# Fitting a minibinder to a Flavobacteriaceae ATPase

A methionine on one of the target's strands sits where two binder helices come down side by side, with a polar turn on one flank and a hydrophobic patch on the other. The target is an ATPase from Flavobacteriaceae, possibly a single domain of it, and the binder has 92 residues. Nothing here is measured: every structure and outcome is a computed prediction.

Target sequence: MEQKTKIKAEEGKQELLITREFNLPVESLYKAYKDKELFAKWMGTNLLDFEFKEYGKYHFETRSPTGDLMFSGKGAFHSLIPNKMIVRTFEMDVFSLPPQLEFLNFKAITGEKSILTMHIIFKSAEIRNELLKKPFTIGFDLAHHRLEAIMNTNK

Starting binder: MKSLAELLENLSENAYNAKEIAEILEDYLEKLEYRVKNGGVDSEIAEKRIKMIRDFVEFLKEAGEKGDQGPPWFFVFMAFEEKLKKLEEEER

In silico complex, binder last:
């Protein structure tokens, strides 16, 4: 699978840019992040909460076959501009990391192509750098590939 | 036998799929279980480690059977690695 996800992380900064182009109209890309059922499907996770509104909360988890918690993410939405922007917090229980602030910017390239830019702000550069040591971009790219496939199948 | 830390580092640096990782961890798990059963290691933390590895292997097997290479198994792997690291620190 060709990886389309690009990362920009300037030395000494506590921020990170993640970008990816999609063969989707921007409205479809945004809908995949807005719609509870679509989000759960392309993320491949169980949603405990998903209130897509200002100050709405979201919470997802993955459990083992025996019921043990393996992965969990949660946060709150802060600003939502249809087809243009999602501002949210995000934290993962398992890493004991403080919340990070995420600006998701959605932009049309053409009527059938779009780009997502995620601007992530961490509490410190040290926290960002520890996360950068993990190959999390592989996970993002796999998720977004599934998102793209799902949304194109539903055309 | 490579240490668990060396094994996890190798797994995270390579483009293994869920099934391949499950097979590698299953081999490590069998060796660890043998050592615990035969008195080579006998601690509550060793048993917790075995359970955690077994749960992750079963999760990966289910993901591989579905042909799912999506984000949950890879993010789960990262979380699994962190949990094991914390258990090893407790053994000190």
């Amino acid at each position: 699978m060709e990886q389309k996800t690009k990362i920009k992380a300037e030395e000494g900064k506590q921020e990170l840019l993640i970008t990816r182009e999609f063969n989707l109209p921007v409205e479809s890309l945004y809908k995949a992040y807005k719609d509870k059922e679509l989000f759960a499907k392309w993320m491949g996770t169980n949603l405990l909460d998903f209130e897509f509104k200002e100050y709405g909360k979201y919470h997802f988890e993955t459990r083992s076959p025996t019921g043990d918690l393996m992965f969990s993410g949660k946060g709150a939405f802060h600003s939502l501009i249809p087809n243009k922007m999602i501002v949210r917090t995000f934290e993962m229980d398992v890493f004991s990391l403080p919340p990070q602030l995420e600006f998701l910017n959605f932009k049309a390239i053409t009527g059938e192509k779009s780009i997502l830019t995620m601007h992530i702000i961490f509490k410190s550069a040290e926290i960002r750098n520890e996360l950068l040591k993990k190959p999390f971009t592989i996970g993002f790219d796999l998720a977004h590939h599934r998102l793209e496939a799902i949304m194109n199948t539903n055309k | 036998m490579k240490s668990l830390a060396e094994l996890l580092e190798n797994l995270s640096e390579n483009a293994y799929n869920a099934k391949e990782i499950a097979e590698i961890l299953e081999d490590y798990l069998e060796k660890l279980e043998y050592r615990v059963k035969n008195g080579g290691v006998d601690s509550e933390i060793a048993e917790k480690r075995i359970k955690m590895i077994r749960d992750f292997v079963e999760f990966l097997k289910e993901a591989g059977e579905k042909g799912d290479q999506g984000p949950p198994w890879f993010f789960v792997f990262m979380a699994f690695e962190e949990k094991l690291k914390k258990l090893e620190e407790e053994e000190r």

At the start, binder helix 3 runs past the target's Thr62, Pro65, Asp68 and Met70. Helix 4 reaches from that methionine to the target's Phe71, Val94, Phe95 and the stretch from Lys134 to Phe140. A loop joins the two helices. All mutations are in the binder, and each step is made on the current lead and compared with it.

## The connecting loop and the polar turn

Step 1, Q69E/P71H/M78A, lowers predicted affinity. Binder Gln69 has no steady contact and Pro71 only grazes the target's Arg146, whereas Met78 lies against the target's Lys134 and Phe136. The variant cannot be placed reliably. Lost packing at 78 or a looser loop could be responsible, and the starting design remains the lead.

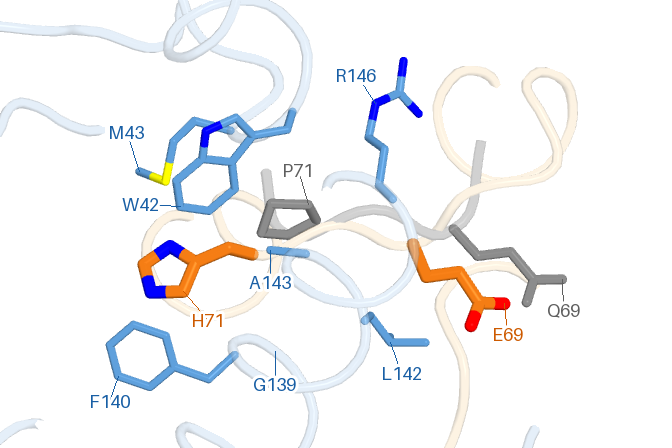
P71H and Q69E near the target's Met43, Ala143 and Arg146, with old side chains gray, new ones orange and target residues blue. The close-ups each come from a single predicted structure, whose polar contacts are dashed; some don't hold up in repeat predictions, and the text doesn't count them.

Step 2, D55S, strengthens the modelled interaction. The binder's Asp55 sits close to the target's Asp68, placing two negative charges together. Serine instead hydrogen bonds to the target's Ser64, Thr66 and Asp68. The likely explanation is that a small hydroxyl both removes the repulsion and fits the polar turn. D55S is carried forward.

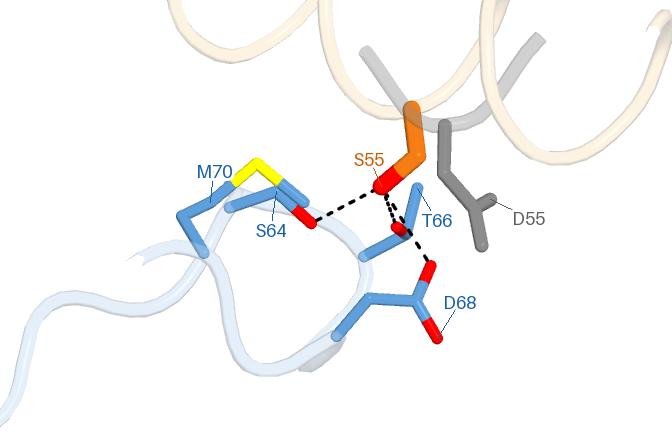
D55S beside the target's Ser64, Thr66 and Asp68.

## The strand face and its rim

Step 3, E58D/G70A/V76L, sharply decreases predicted affinity. In the lead, Glu58 rests on the target's Pro65, the backbone of binder Gly70 hydrogen bonds to the target's Arg146, and Val76 fits against the target's Thr62 and Met70. No dependable pose emerges for the variant. Leucine may crowd the strands, or alanine may restrict a loop that needs glycine's flexibility.

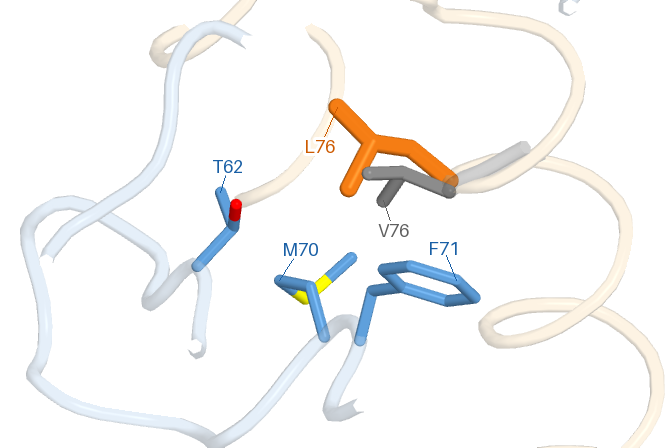
V76L facing the target's Thr62, Met70 and Phe71.

Step 4, P72A/E82R, underperforms in silico. Binder Ala72 touches the target's Gly44 in place of proline's partners, Met43 and Ala143, and the loop loses backbone hydrogen bonds to the target's Arg146. Arg82 keeps the target's Phe95 but gives up Val94 and the salt bridge to Lys134. Reversing a charge next to a lysine is a plausible cost, as is removing the rigid proline.

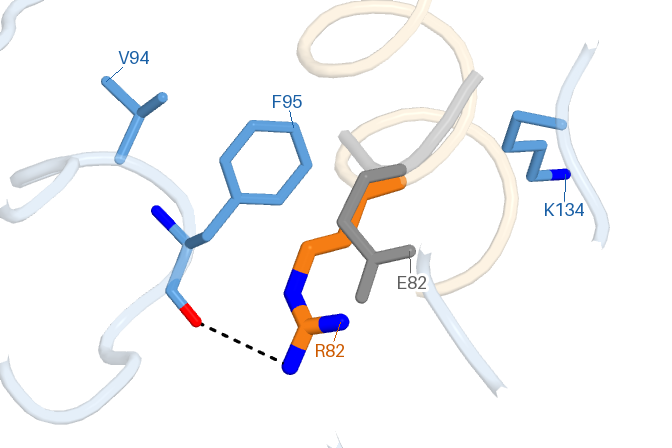
E82R near the target's Val94, Phe95 and Lys134.

Step 5, V76Y, weakens the modelled interaction. Valine's fit against the target's Thr62 and Met70 gives way to an uncertain pose. Because this mutation stands alone, it suggests directly that the strands leave too little room for a large ring here.

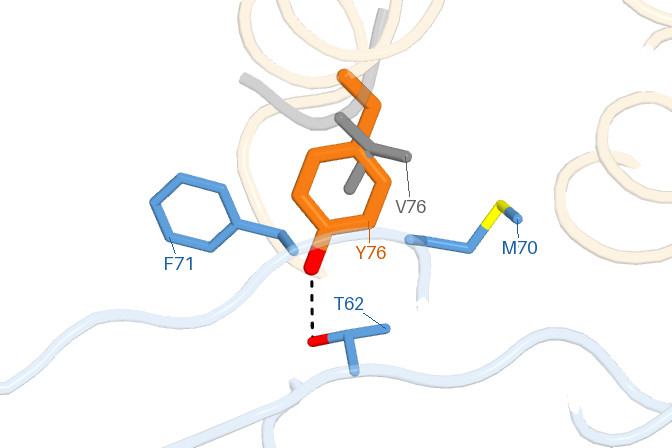
V76Y over the target's Thr62, Met70 and Phe71.

Step 6, F59K/D68Q/E82F/K83F, brings a large drop in predicted affinity. Phe59 covers the target's Thr62, Ser64 and Met70 in the lead, and the binder's own Asp68 hydrogen bonds to the target's His145 and Arg146. Glu82 pairs with the target's Lys134, while Lys83 bonds to the backbone of the target's Leu69. With all four replaced, the model finds no convincing arrangement, and the cost cannot be assigned to any one.

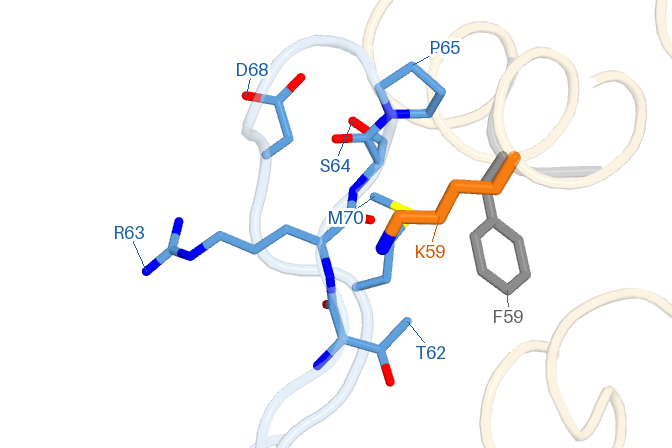
F59K laid onto the earlier design's pose, near the target's Thr62, Ser64 and Met70.

## Helix 4 against the target's helices

Step 7, F75V, leaves predicted affinity essentially unchanged. Binder Phe75 reaches the target's Phe71, Gly139 and Phe140, and valine retains only Phe71. The ring looks central, yet its extra reach apparently adds little. The lead keeps Phe75.

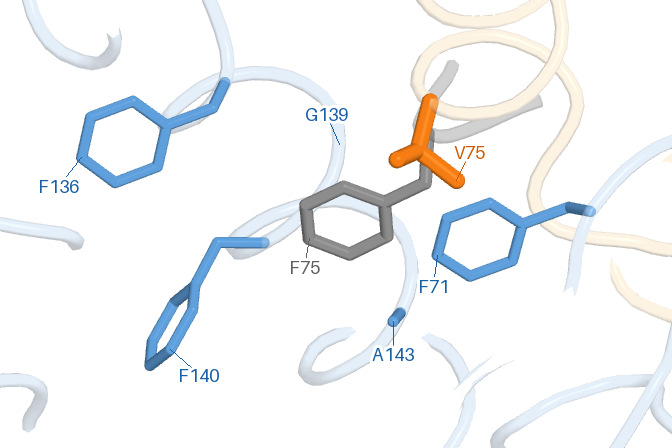
F75V among the target's Phe71, Phe136, Gly139 and Phe140.

Step 8, A15R/K51R/M78I, increases predicted affinity. Binder positions 15 and 51 make no steady contact before or after, and Ile78 meets the same target residues as methionine: Lys134, Pro135 and Phe136. A stiffer, branched side chain may fill that spot more efficiently, but the contacts do not explain the gain. All three mutations join the lead.

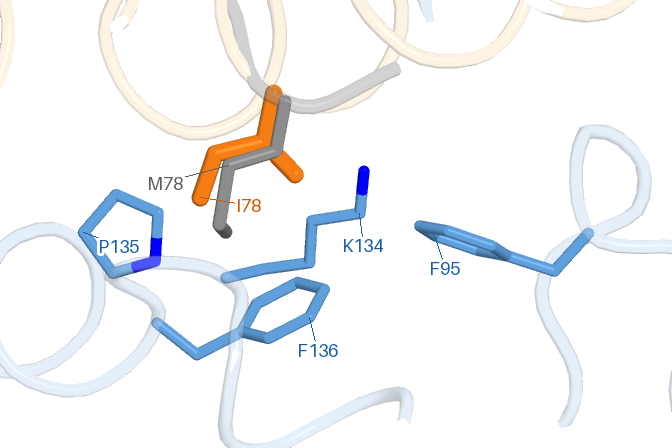
M78I against the target's Lys134, Pro135 and Phe136.

Step 9, F74L/K83I, gives a weaker modelled interaction. Binder Phe74 spreads across the target's Pro135, Ile138, Gly139 and Leu142, while leucine misses Ile138 and Leu142. Ile83 still touches the target's Val94 but cannot make lysine's hydrogen bonds to the backbone of Leu69 and Met70. Either loss could account for the result.

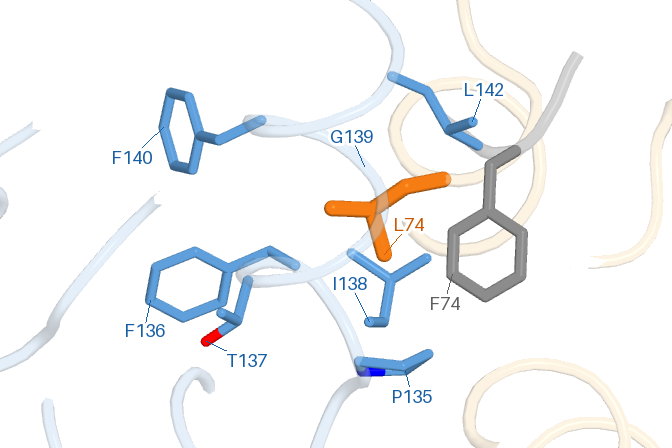
F74L on the target's Pro135, Ile138, Gly139 and Leu142.

## The periphery and the hydrophobic patch

Step 10, K2M/E58A, performs about as well as the current lead in silico. Binder position 2 has no steady target contact, and Ala58 rests on the target's Pro65 as glutamate does. The carboxylate therefore seems dispensable. Neither mutation is kept.

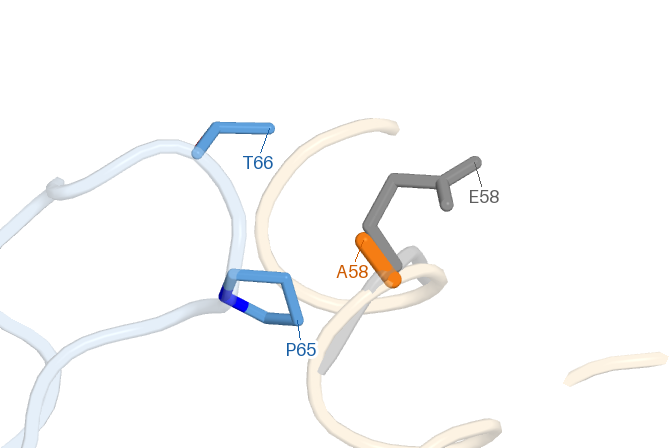
E58A beside the target's Pro65 and Thr66.

Step 11, R15A/F56T/F75W/K86R, reduces predicted affinity. Binder position 15 remains without a steady partner, and position 56 only brushes the target's Met70 either way. Trp75 keeps the target's Phe71 and Phe140 but loses Phe136 and Gly139. Arg86 preserves lysine's hydrogen bonds to the target's Val94 and Ser96 and adds Phe95. Elsewhere, binder Ser55 loses its bond to the target's Ser64, so the larger ring may be shifting the binder, though this is not isolated.

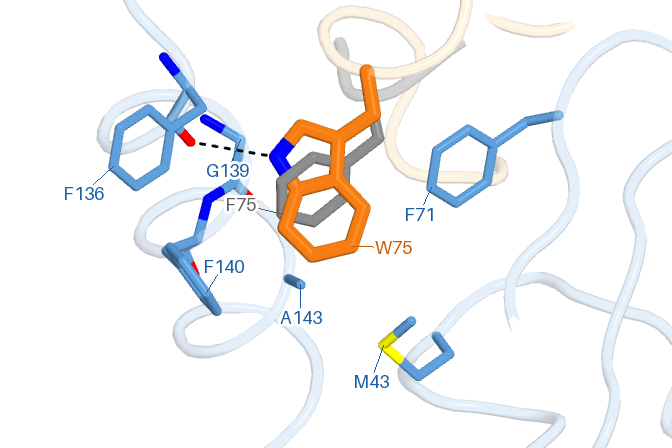
F75W near the target's Phe71, Phe136, Gly139 and Phe140.

Step 12, I78V/A79G/E82P, falls behind the lead in silico. Binder Val78 picks up the target's Met92 but leaves Pro135 and Phe136. Gly79 barely reaches the target's Val94, which alanine contacts, and Pro82 forfeits the salt bridge to the target's Lys134, although binder Glu81 takes it over. Glycine and proline both tend to destabilize helices, which may compound the thinner packing.

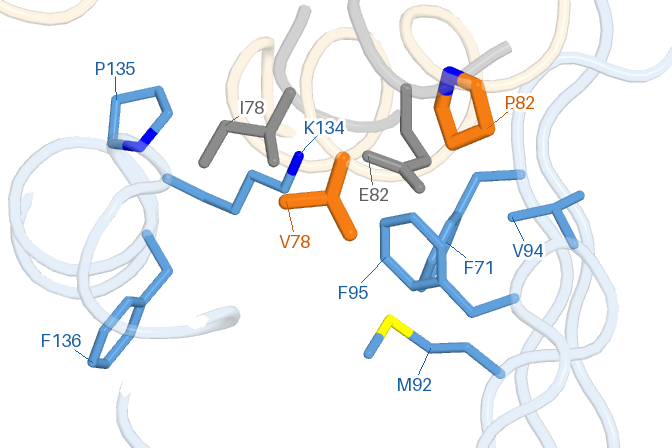
I78V and E82P near the target's Met92, Phe95, Lys134 and Phe136.

Step 13, A18P/V57I, makes the modelled interaction stronger. Neither binder position, in helix 2 and helix 3 respectively, has a steady target contact before or after. The interface offers no explanation, though an effect on the binder's own fold is possible. Both mutations are carried forward.

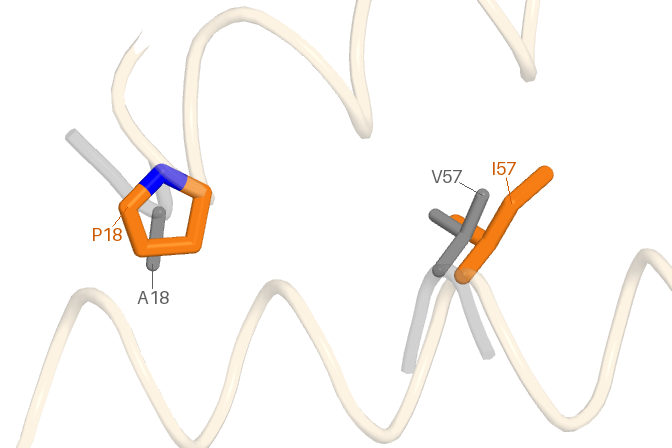
A18P and V57I, with no target residue close enough to be drawn.

Step 14, E62T/G70Q/A79F/E82W, underperforms by a wide margin in silico. Binder Thr62 keeps the contact with the target's Pro65, and Gln70 keeps the backbone bond to the target's Arg146, but the binder's Asp68 loses its own. Phe79 extends beyond alanine's partners, the target's Phe71 and Val94, to Leu69, Met70, Ser72, Met92 and Asp93. Trp82 drops the target's Phe95 and the Lys134 salt bridge. The longer contact list at 79 may reflect crowding more than fit.

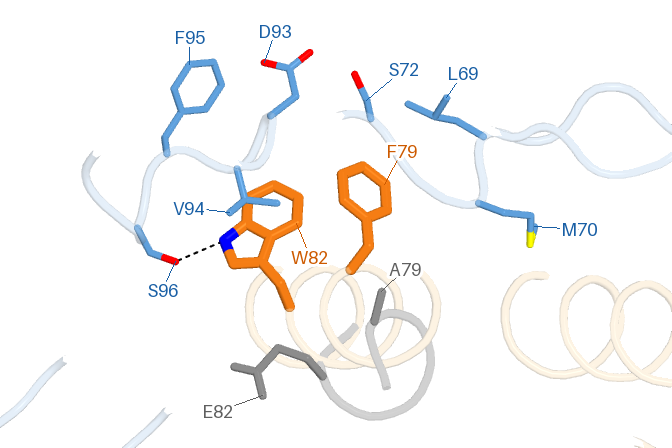
A79F and E82W near the target's Met70, Asp93, Val94 and Phe95.

## Around the target's Thr62 and Met70

Step 15, K48E/F59Y/V76A/K83R, raises predicted affinity. Binder position 48 makes no steady contact. Tyr59 retains phenylalanine's packing, reaches the target's Arg63 and hydrogen bonds to the target's Thr62. Ala76 touches only the target's Met70, while Arg83 trades the backbone bond to Leu69 for packing on Met70, still bonding to that methionine's backbone. Binder Arg51 also forms a salt bridge with the target's Asp68. The smaller residue at 76 may make room for the tyrosine hydroxyl, but the four mutations share the credit and all enter the lead.

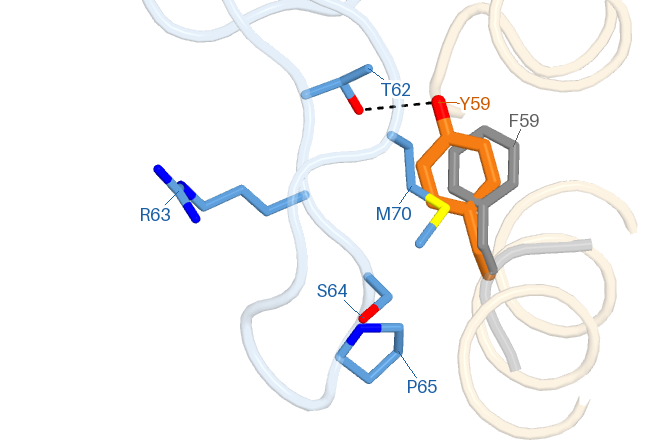
F59Y against the target's Thr62, Arg63, Ser64 and Met70.

Step 16, E62P/R83Y, decreases predicted affinity. Binder Glu62 only skims the target's Arg63 and Pro65, and proline has no steady contact. Tyr83 loses arginine's hold on the target's Met70 and Val94. The bond from binder Tyr59 to the target's Thr62 also disappears, perhaps because proline distorts helix 3.

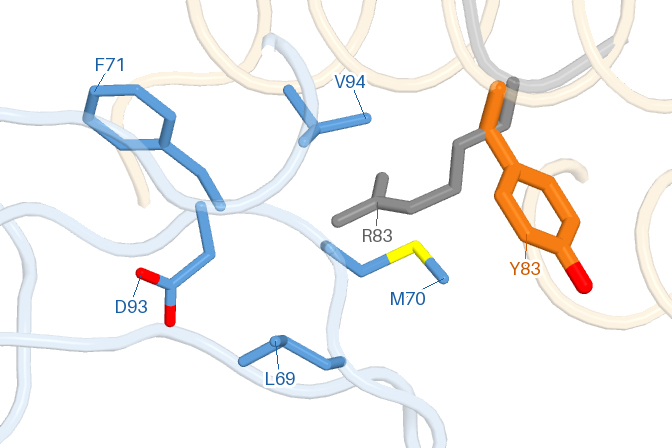
R83Y near the target's Leu69, Met70 and Val94.

## What the target asks of a binder

The best design overall comes from step 15 and carries A15R/A18P/K48E/K51R/D55S/V57I/F59Y/V76A/M78I/K83R. It far outperforms the start in silico, and its interface is predicted with confidence.

Final binder: MKSLAELLENLSENRYNPKEIAEILEDYLEKLEYRVKNGGVDSEIAEERIRMIRSFIEYLKEAGEKGDQGPPWFFAFIAFEERLKKLEEEER

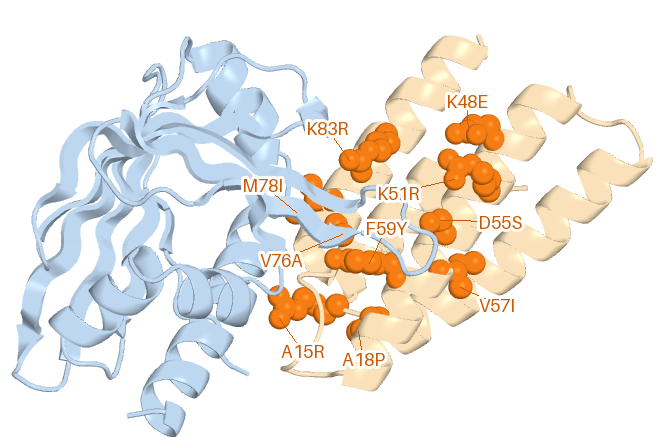
The whole final complex, with the target pale blue, the binder pale orange and side chains that differ from the start shown as orange spheres.

At the target's polar turn, the predictions favor a small hydroxyl at binder position 55 over an acid facing the target's Asp68. This is the one gain traced to a single mutation. Over the target's Thr62 and Met70, they favor an aromatic residue at 59, tyrosine in the best design, and a small residue at 76. Position 83 appears to need a long, basic side chain that can bond to the target's backbone.

On the hydrophobic patch, the favored binder has Phe74 across the target's helix, Ile78 against the target's Pro135 and Phe136, a small Ala79, and Glu82 paired with the target's Lys134. Its loop keeps Gly70 and Pro72, with backbone bonds to the target's Arg146. Position 75 tolerates valine, and position 58 tolerates alanine.

The predictions argue against bulk at 76. Less directly, since these mutations only appear in combinations, they also disfavor a ring at 79, hydrophobic or aromatic replacements at 83, loss of the acid at 82, and proline or glycine placed within the contacting helices.